The target is a DJ-1/PfpI family protein from bacteria, and the stretch used here may be one domain of a longer chain.

Target sequence: MRAGDFDAVFYPGGHGPLWDLAEDAQSIALIEKTFAAKKPPALVCHAPGVLRHAKAPGGEPLVKGRKVTGFTNSEEEGVQLTQVVPFLVEDMLKTNGGEYPKGADWAPFVLTDGALVTGQNPASSEPAAKAMLQLLG

The binder is a nanobody of 116 residues, numbered straight along the chain rather than by an antibody scheme.

Starting binder sequence: QVQLQESGGGLVQPGGSLRLSCAASGDISDIIYAGWYRQSPGKQRELVATIDLGGSPFHVYSVKGRFTISRENAKNAWYLQMNSLKPEDTGVYYCHAIYYGGGKSWGQGTQVTVSS

Modelled complex:
């Protein structure tokens, strides 16, 4: 996946970002800029993993204190990739201080915190997109 | 719940290609993750690739760059294009589905043999 392949408006997910985008300095800088501009992307499934190393201006994790969700530990176990992925999205968000609610596995679950929209799993993609469009007005 | 049937397996020489198909007996729009697993002789069944509802694929490291999963909702099917096959890829390949609400189903398997 190349840096130009992701949309600053909506990140639909997939496992790939856990290995490349989460660790890529250009991606991290872009994420930080979108949050500073108060236009964060919508992030679904594993896409919240791109926030792993992103920082607020004061140096603390960007997700700290924000309502945020993403692919759950039990969903990762359900696809049998717990031992394969470099980190678990649920654990990462909690460890970085995010307020992490979740719904039932494989059911739609979308969360809005100001302009930030996150969705738990691929079933959440359409509702997350709708929520983002409603915020743009 | 749909029934899943694999096809496209067979005998092929190293370096060859095969395309596996998973046909579902009905609409697959409720399938959140469509996947392929394989079981090599004497080993446990392991994930090969998945593709989610939105078409986002994932391939395990051992097949990345050689295998490509794809999904055609209009045909109620998904596929595994297998290129540059190696003897280590020999095994029974199963398609697998995870549905809205957490239900799961498996196909019966198709044999892939990569041998000189």
């Amino acid at each position: 996946m190349r840096a130009g392949d992701f949309d600053a408006v909506f990140y639909p997910g997939g496992h790939g970002p856990l290995w490349d985008l989460a660790e890529d300095a250009q991606s991290i800088a872009l994420i930080e800029k979108t949050f500073a501009a108060k236009k964060p992307p919508a992030l679904v499934c594993h896409a919240p993993g791109v926030l792993r190393h992103a920082k607020a201006p004061g140096g603390e994790p960007l997700v700290k204190g924000r309502k945020v969700t993403g692919f759950t530990n039990s969903e990762e176990e359900g696809v049998q990739l717990t031992q394969v992925v470099p980190f678990l999205v649920e654990d990462m968000l909690k460890t970085n201080g995010g307020e992490y609610p979740k719904g039932a596995d494989w059911a739609p679950f979308v969360l809005t915190d100001g302009a930030l929209v996150t969705g738990q799993n691929p079933a959440s993609s359409e509702p997350a997109a709708k929520a983002m469009l409603q915020l743009l007005g | 719940q749909v029934q899943l049937q694999e096809s496209g397996g067979g005998l092929v020489q190293p370096g060859g290609s095969l395309r596996l198909s998973c046909a579902a007996s009905g609409d697959i729009s409720d399938i959140i993750y469509a996947g392929w697993y394989r079981q090599s002789p004497g080993k446990q069944r392991e994930l090969v690739a998945t593709i989610d509802l939105g078409g986002s694929p994932f391939h395990v490291y051992s097949v990345k760059g050689r295998f490509t999963i794809s999904r055609e909702n209009a045909k109620n099917a998904w596929y595994l294009q297998m290129n540059s096959l190696k003897p280590e890829d020999t095994g029974v390949y199963y398609c697998h589905a995870i549905y809205y609400g957490g239900g799961k189903s498996w196909g019966q398997g198709t044999q892939v043999t990569v041998s000189s």

The site on the target is mostly nonpolar. Trp106 and Pro108 lie in one loop, with Pro122 and Ala123 on a helix beside them. Phe71, Gln80 and Leu81 sit in loops, and His15, Trp19 and Val79 in helices. In the starting binder, CDR1 brings Ile32 and Tyr33 to Trp106 and Pro122, and Tyr33 also reaches Phe71 and Val79. CDR2 sets Asp52 and Leu53 against Pro122, and Phe58 against His15, Trp19 and Leu81. CDR3 places Ile98 on Trp106, and Tyr100 on Pro108 and Ala123. Framework residues Tyr37 and Leu47 touch Gln80 and Leu81.

Structures and outcomes alike are computed, not measured: a change in binding here means a shift in how a structure prediction model rates the variant's interface. Each design is compared with the incumbent, the best one so far.

The first design is Tyr100Phe, in CDR3. The tyrosine lies against target Pro108 and Ala123. Computed for Tyr100Phe: essentially unaltered binding to the target, so the incumbent stays. Phe100 keeps both contacts, which suggests that the ring matters here and the hydroxyl adds little.

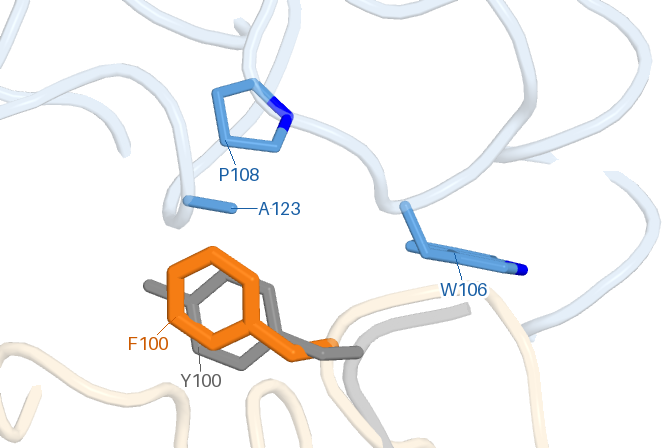
Tyr100Phe beside target residues Trp106, Pro108 and Ala123, with the old side chain in gray, the new one in orange and the target in blue. Each close-up shows one of several predicted models, with close polar atoms joined by dashes; the discussion ignores those that don't recur across predictions.

The next design is Ile98Tyr, also in CDR3, where the isoleucine rests on target Trp106. Its predicted affinity for the target, versus the incumbent, is lower, and the replacement is dropped. The model does not place Tyr98 reliably enough to read its contacts. A likely reason is that the larger, more polar side chain suits this spot less well than compact isoleucine.

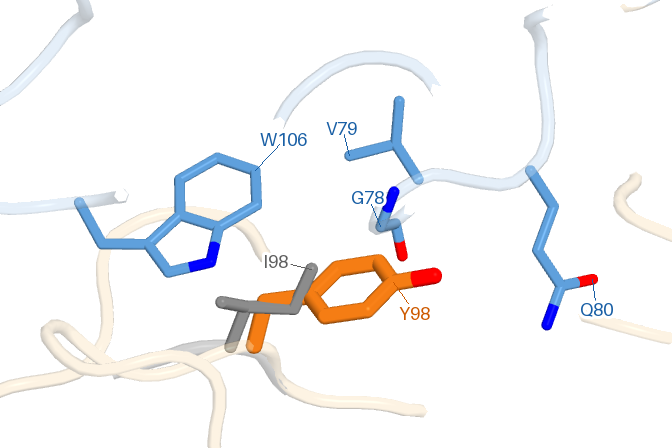
Ile98Tyr laid onto the earlier design's pose, near target residues Gly78, Val79, Gln80 and Trp106.

Let's talk about Ile98His with Gly102Trp. Ile98 covers target Trp106, and Gly102, further along CDR3, only grazes the same residue. The pair hurts predicted binding, and the incumbent stands. Neither new side chain has a dependable position. Polar histidine may serve Trp106 less well than isoleucine, but the two replacements cannot be separated.

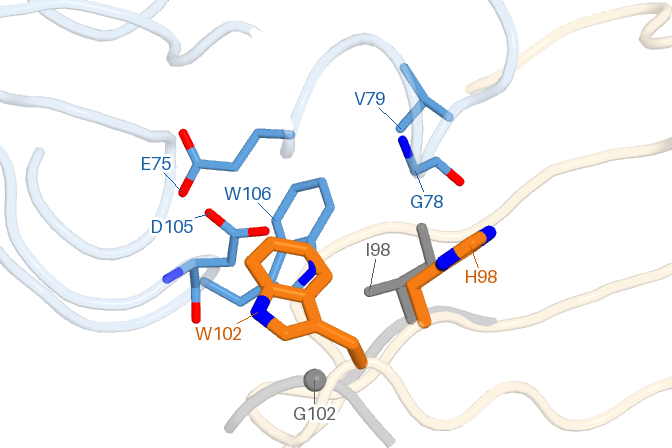
Ile98His and Gly102Trp laid onto the earlier design's pose, near target residues Glu75, Gly78, Val79, Asp105 and Trp106.

Next comes Ile98Phe with Tyr100Phe. The old residues touch Trp106 in one case, and Pro108 and Ala123 in the other. The predicted effect is unfavorable for binding, so the incumbent is kept. No contacts can be read with confidence at either position. Since Tyr100Phe alone is computed as neutral, suspicion falls on Phe98, perhaps because its ring is too bulky there.

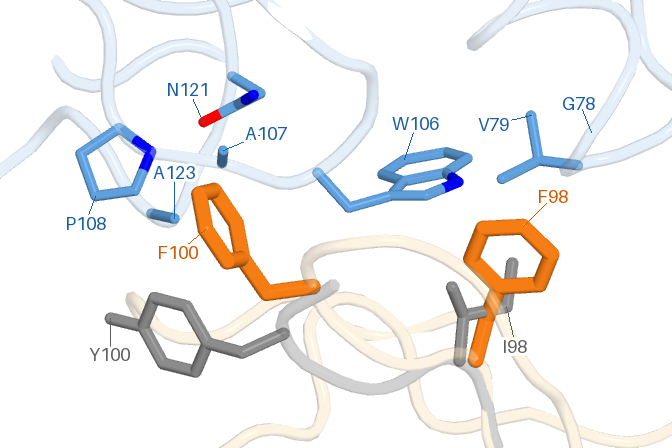
Ile98Phe and Tyr100Phe laid onto the earlier design's pose, near target residues Gly78, Val79, Trp106, Ala107, Pro108, Asn121 and Ala123.

The following design joins Leu53Tyr in CDR2 to Gly102Asn in CDR3. Leu53 sits against target Pro122, while Gly102 makes only slight contact with Trp106. With this pair, the binder is predicted to hold the target less firmly, and the incumbent remains. Both new residues are modelled too uncertainly to interpret, so the contacts do not show which replacement does the harm.

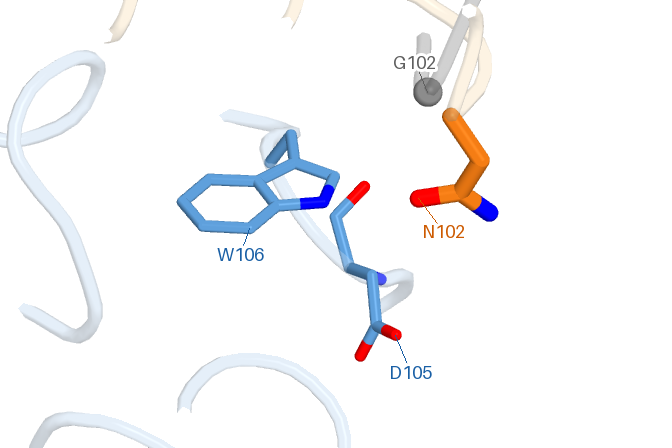
Gly102Asn near target residues Asp105 and Trp106.

Here Tyr33Asn is examined together with Gly101Pro. Tyr33, in CDR1, spans target Phe71, Val79, Trp106 and Pro122; Gly101, in CDR3, lightly meets Trp106. Predicted binding is diminished by the pair, which is not carried forward. Neither new residue has a trustworthy placement. Asparagine is small and polar and has no ring to offer this nonpolar group, a plausible cause, though the proline may contribute.

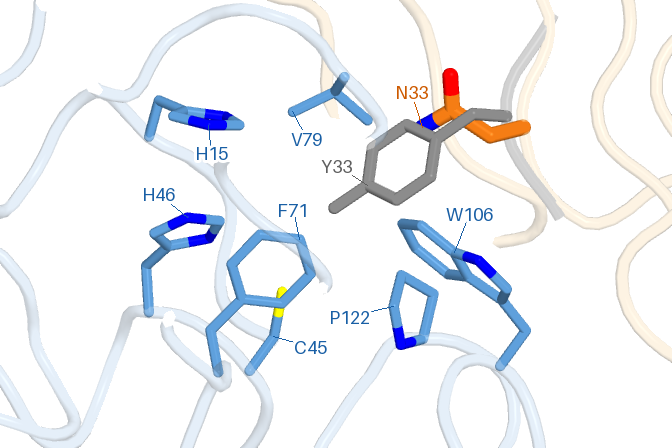
Tyr33Asn laid onto the earlier design's pose, near target residues His15, Cys45, His46, Phe71, Val79, Trp106 and Pro122.

Another design combines Phe58Leu in CDR2 with Ile98Val in CDR3. Phe58 fits among target His15, Trp19 and Leu81, and Ile98 contacts Trp106. Computed for the pair: weaker binding to the target, so the incumbent holds. The new contacts are not resolved with confidence. Both replacements shorten a nonpolar side chain, and lost bulk is the simplest explanation, with no way to divide it between them.

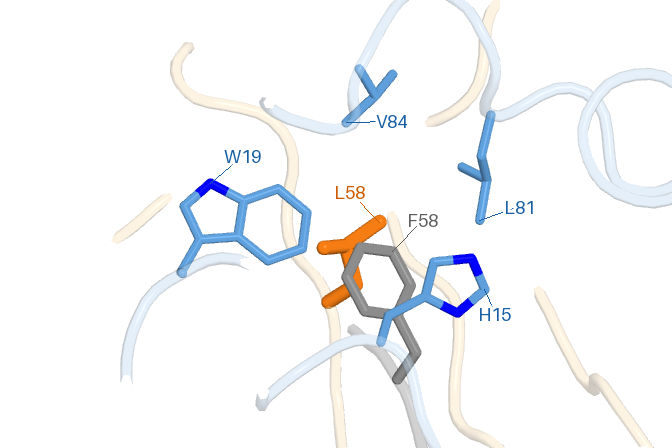
Phe58Leu near target residues His15, Trp19, Leu81 and Val84.

Next is Gly54Asp with Ser56Asn, both in CDR2. Gly54 has no lasting contact with the target, and Ser56 only brushes Gly13 and Gly14. Predicted affinity versus the incumbent is higher, and this design becomes the new incumbent. Asp54 now hydrogen-bonds target Ser125. Asn56 lies against Gly13 and Gly14, and its side chain hydrogen-bonds the backbone of Gly13. The likely gain is polar pairing where there was little, though the share of each replacement is unknown.

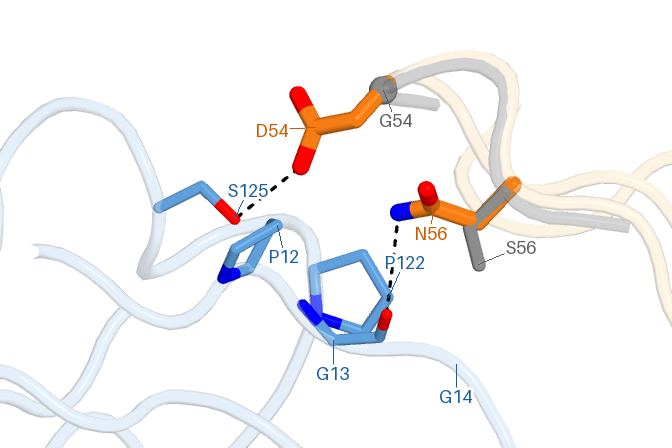
Gly54Asp and Ser56Asn near target residues Pro12, Gly13, Gly14, Pro122 and Ser125.

Let's talk about Leu53Ala with Tyr100Trp, built on that incumbent. Leu53 still covers target Pro122, and Tyr100 still meets Pro108 and Ala123. The pair hurts predicted binding badly, and it is set aside. The model gives no reliable position for either new side chain. One residue loses bulk and the other gains it, so a poorer fit is likely, but the blame cannot be assigned.

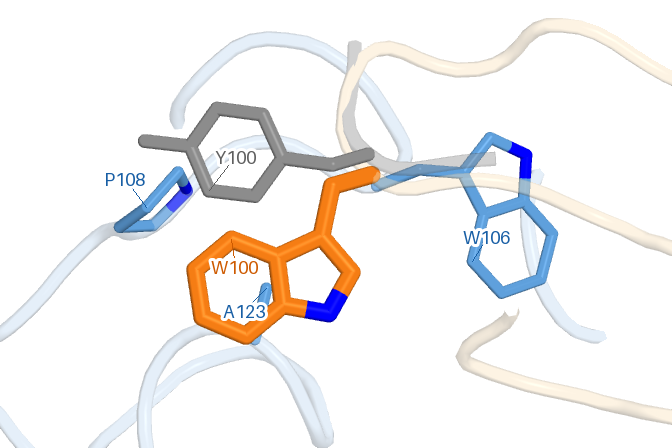
Tyr100Trp near target residues Trp106, Pro108 and Ala123.

The next design is Tyr100Met alone, at the same CDR3 position facing Pro108 and Ala123. The predicted effect is favorable for binding, and Tyr100Met joins the incumbent. Met100 keeps Ala123 but no longer clearly touches Pro108, while Ile32 of the binder picks up target Asn121. The contact count does not explain the gain; a flexible, nonpolar side chain may simply suit this surface better than a rigid ring.

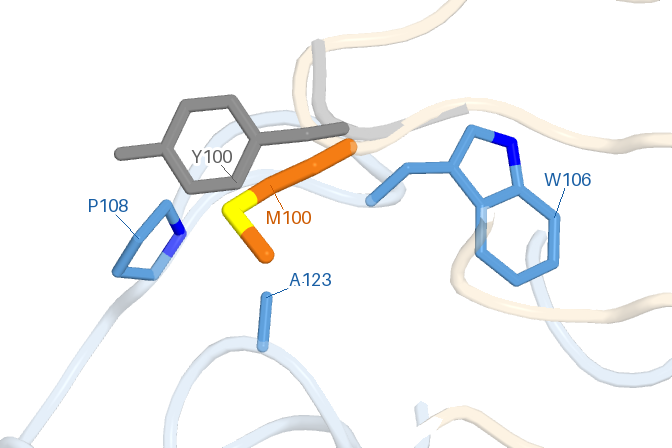
Tyr100Met near target residues Trp106, Pro108 and Ala123.

Now Ile32Lys in CDR1 is paired with Asp54Trp in CDR2. Ile32 touches target Trp106, Asn121, Pro122 and Ala123, and Asp54 hydrogen-bonds Ser125. With these replacements, the binder is predicted to hold the target far less firmly, and the incumbent stays. Neither new residue is placed with confidence. The pair puts a charge into a largely nonpolar patch and removes the acid facing Ser125; either could be costly.

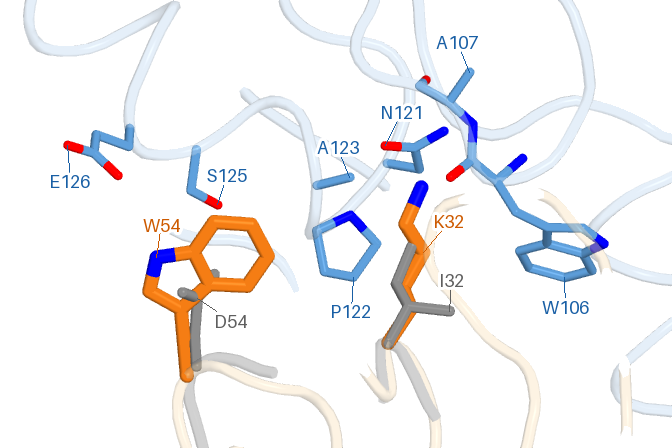
Ile32Lys and Asp54Trp laid onto the earlier design's pose, near target residues Trp106, Ala107, Asn121, Pro122, Ala123, Ser125 and Glu126.

Here Asp52Val is examined with Leu53Tyr, two CDR2 neighbors that both rest on target Pro122. Predicted binding is diminished by the pair, and the incumbent is retained. Val52 keeps Pro122, but Tyr53 has no steady contact. Elsewhere, Tyr33 gains His15 and the Tyr37 side chain hydrogen-bonds the backbone of Val79, while Ile32 loses Asn121 and Asn56 loses Gly14. Losing leucine's nonpolar contact with Pro122 may be part of the cost.

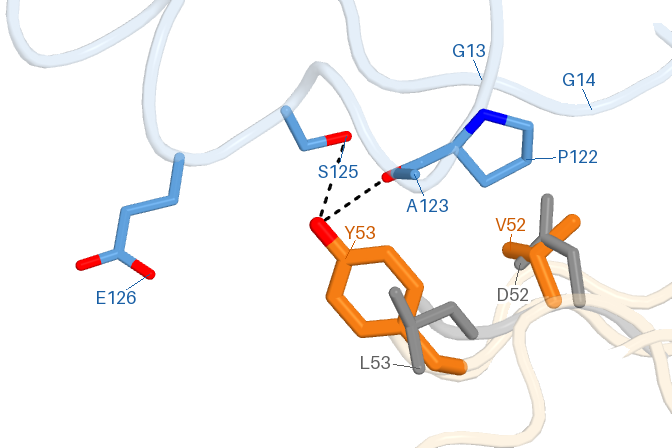
Asp52Val and Leu53Tyr near target residues Gly13, Gly14, Pro122, Ala123, Ser125 and Glu126.

The next design is Tyr33Phe with Asp54Glu. Tyr33 spans target Phe71, Val79, Trp106 and Pro122, and Asp54 hydrogen-bonds Ser125. Computed for the pair: about the same binding to the target, so the incumbent is unchanged. Phe33 keeps all four contacts. Glu54 still touches Ser125, but without the hydrogen bond. The ring at 33 seems to matter more than its hydroxyl, although small opposing effects could be hidden in the pair.

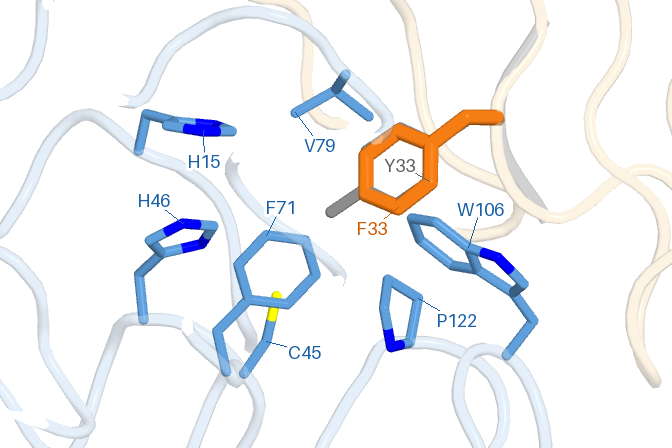
Tyr33Phe near target residues His15, Cys45, His46, Phe71, Val79, Trp106 and Pro122.

Asn56Asp comes next, a single replacement in CDR2. The Asn56 side chain hydrogen-bonds the backbone of target Gly13 and lies against Gly14. Predicted affinity versus the incumbent is lower, and asparagine stays. Asp56 keeps Gly14 but loses the hydrogen bond to Gly13, which suggests that a neutral amide suits this spot better than a charged acid.

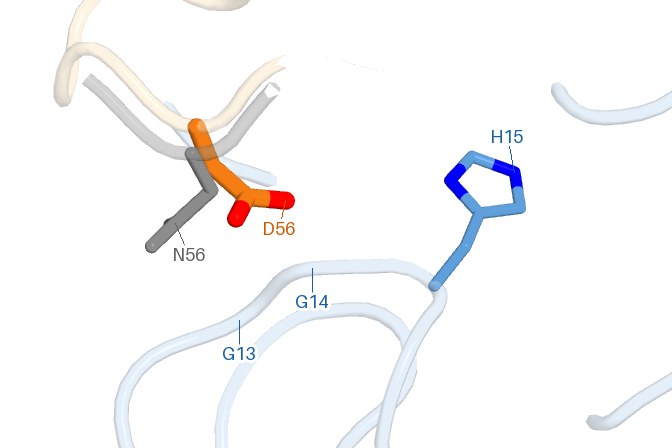
Asn56Asp near target residues Gly13, Gly14 and His15.

Let's talk about Ile32Val with Lys104Arg. Ile32, in CDR1, touches target Trp106, Asn121, Pro122 and Ala123, while Lys104, in CDR3, only skims Gly78. The pair helps predicted binding and becomes the incumbent. Val32 keeps Trp106 and Pro122 but gives up the other two. Arg104 lies against Gly78, and its side chain hydrogen-bonds that residue's backbone. The new polar contact is a plausible source of the gain, but the pair does not isolate it.

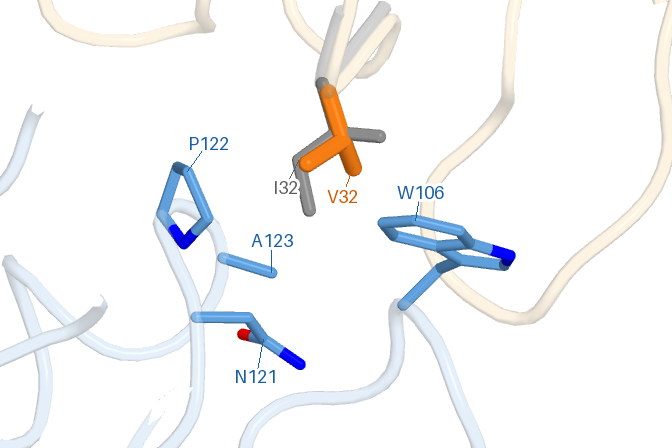
Ile32Val near target residues Trp106, Asn121, Pro122 and Ala123.

That design is the overall best, carrying Ile32Val, Gly54Asp, Ser56Asn, Tyr100Met and Lys104Arg. It is predicted to bind far better than the starting binder, though the model is only moderately confident in its interface.

Final binder sequence: QVQLQESGGGLVQPGGSLRLSCAASGDISDIVYAGWYRQSPGKQRELVATIDLDGNPFHVYSVKGRFTISRENAKNAWYLQMNSLKPEDTGVYYCHAIYMGGGRSWGQGTQVTVSS

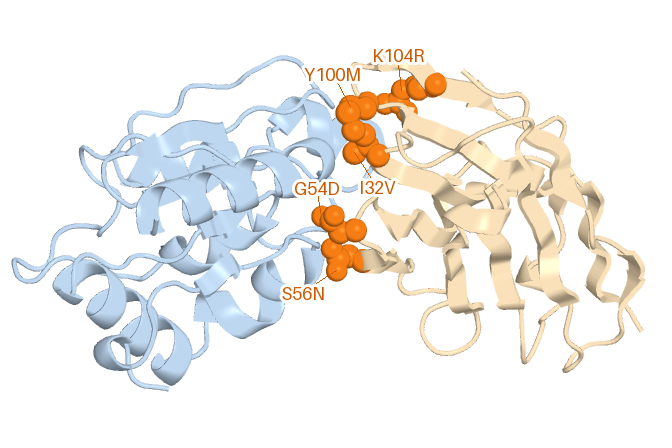
The whole final complex, with the target in pale blue, the binder in pale orange and the side chains that differ from the start as orange spheres.

What this target wants, as far as the predictions go, is a nonpolar core with a few well-placed polar contacts at its edge. Against Trp106 and Pro122, they favor a compact aliphatic residue at 32 and an aromatic ring at 33. Isoleucine is the safest choice at 98: tyrosine alone is predicted to weaken binding, and histidine, phenylalanine and valine all appear in weaker pairs. Position 100 accepts phenylalanine as readily as tyrosine but favors methionine, while tryptophan there is known only from a very poor pair. Leu53 on Pro122 and Phe58 among His15, Trp19 and Leu81 are best kept, though their replacements were never tested alone.

At the edge, the predictions favor an acid at 54 near Ser125, with aspartate making the hydrogen bond, and asparagine rather than aspartate at 56 for the backbone of Gly13. Arginine at 104 looks promising for the backbone of Gly78, but its effect is not separated from that of Val32. The things to avoid are charge at 32, loss of the ring at 33, and changes to Gly101 or Gly102 without a single-replacement check, since every pair that altered either glycine is predicted to bind less well.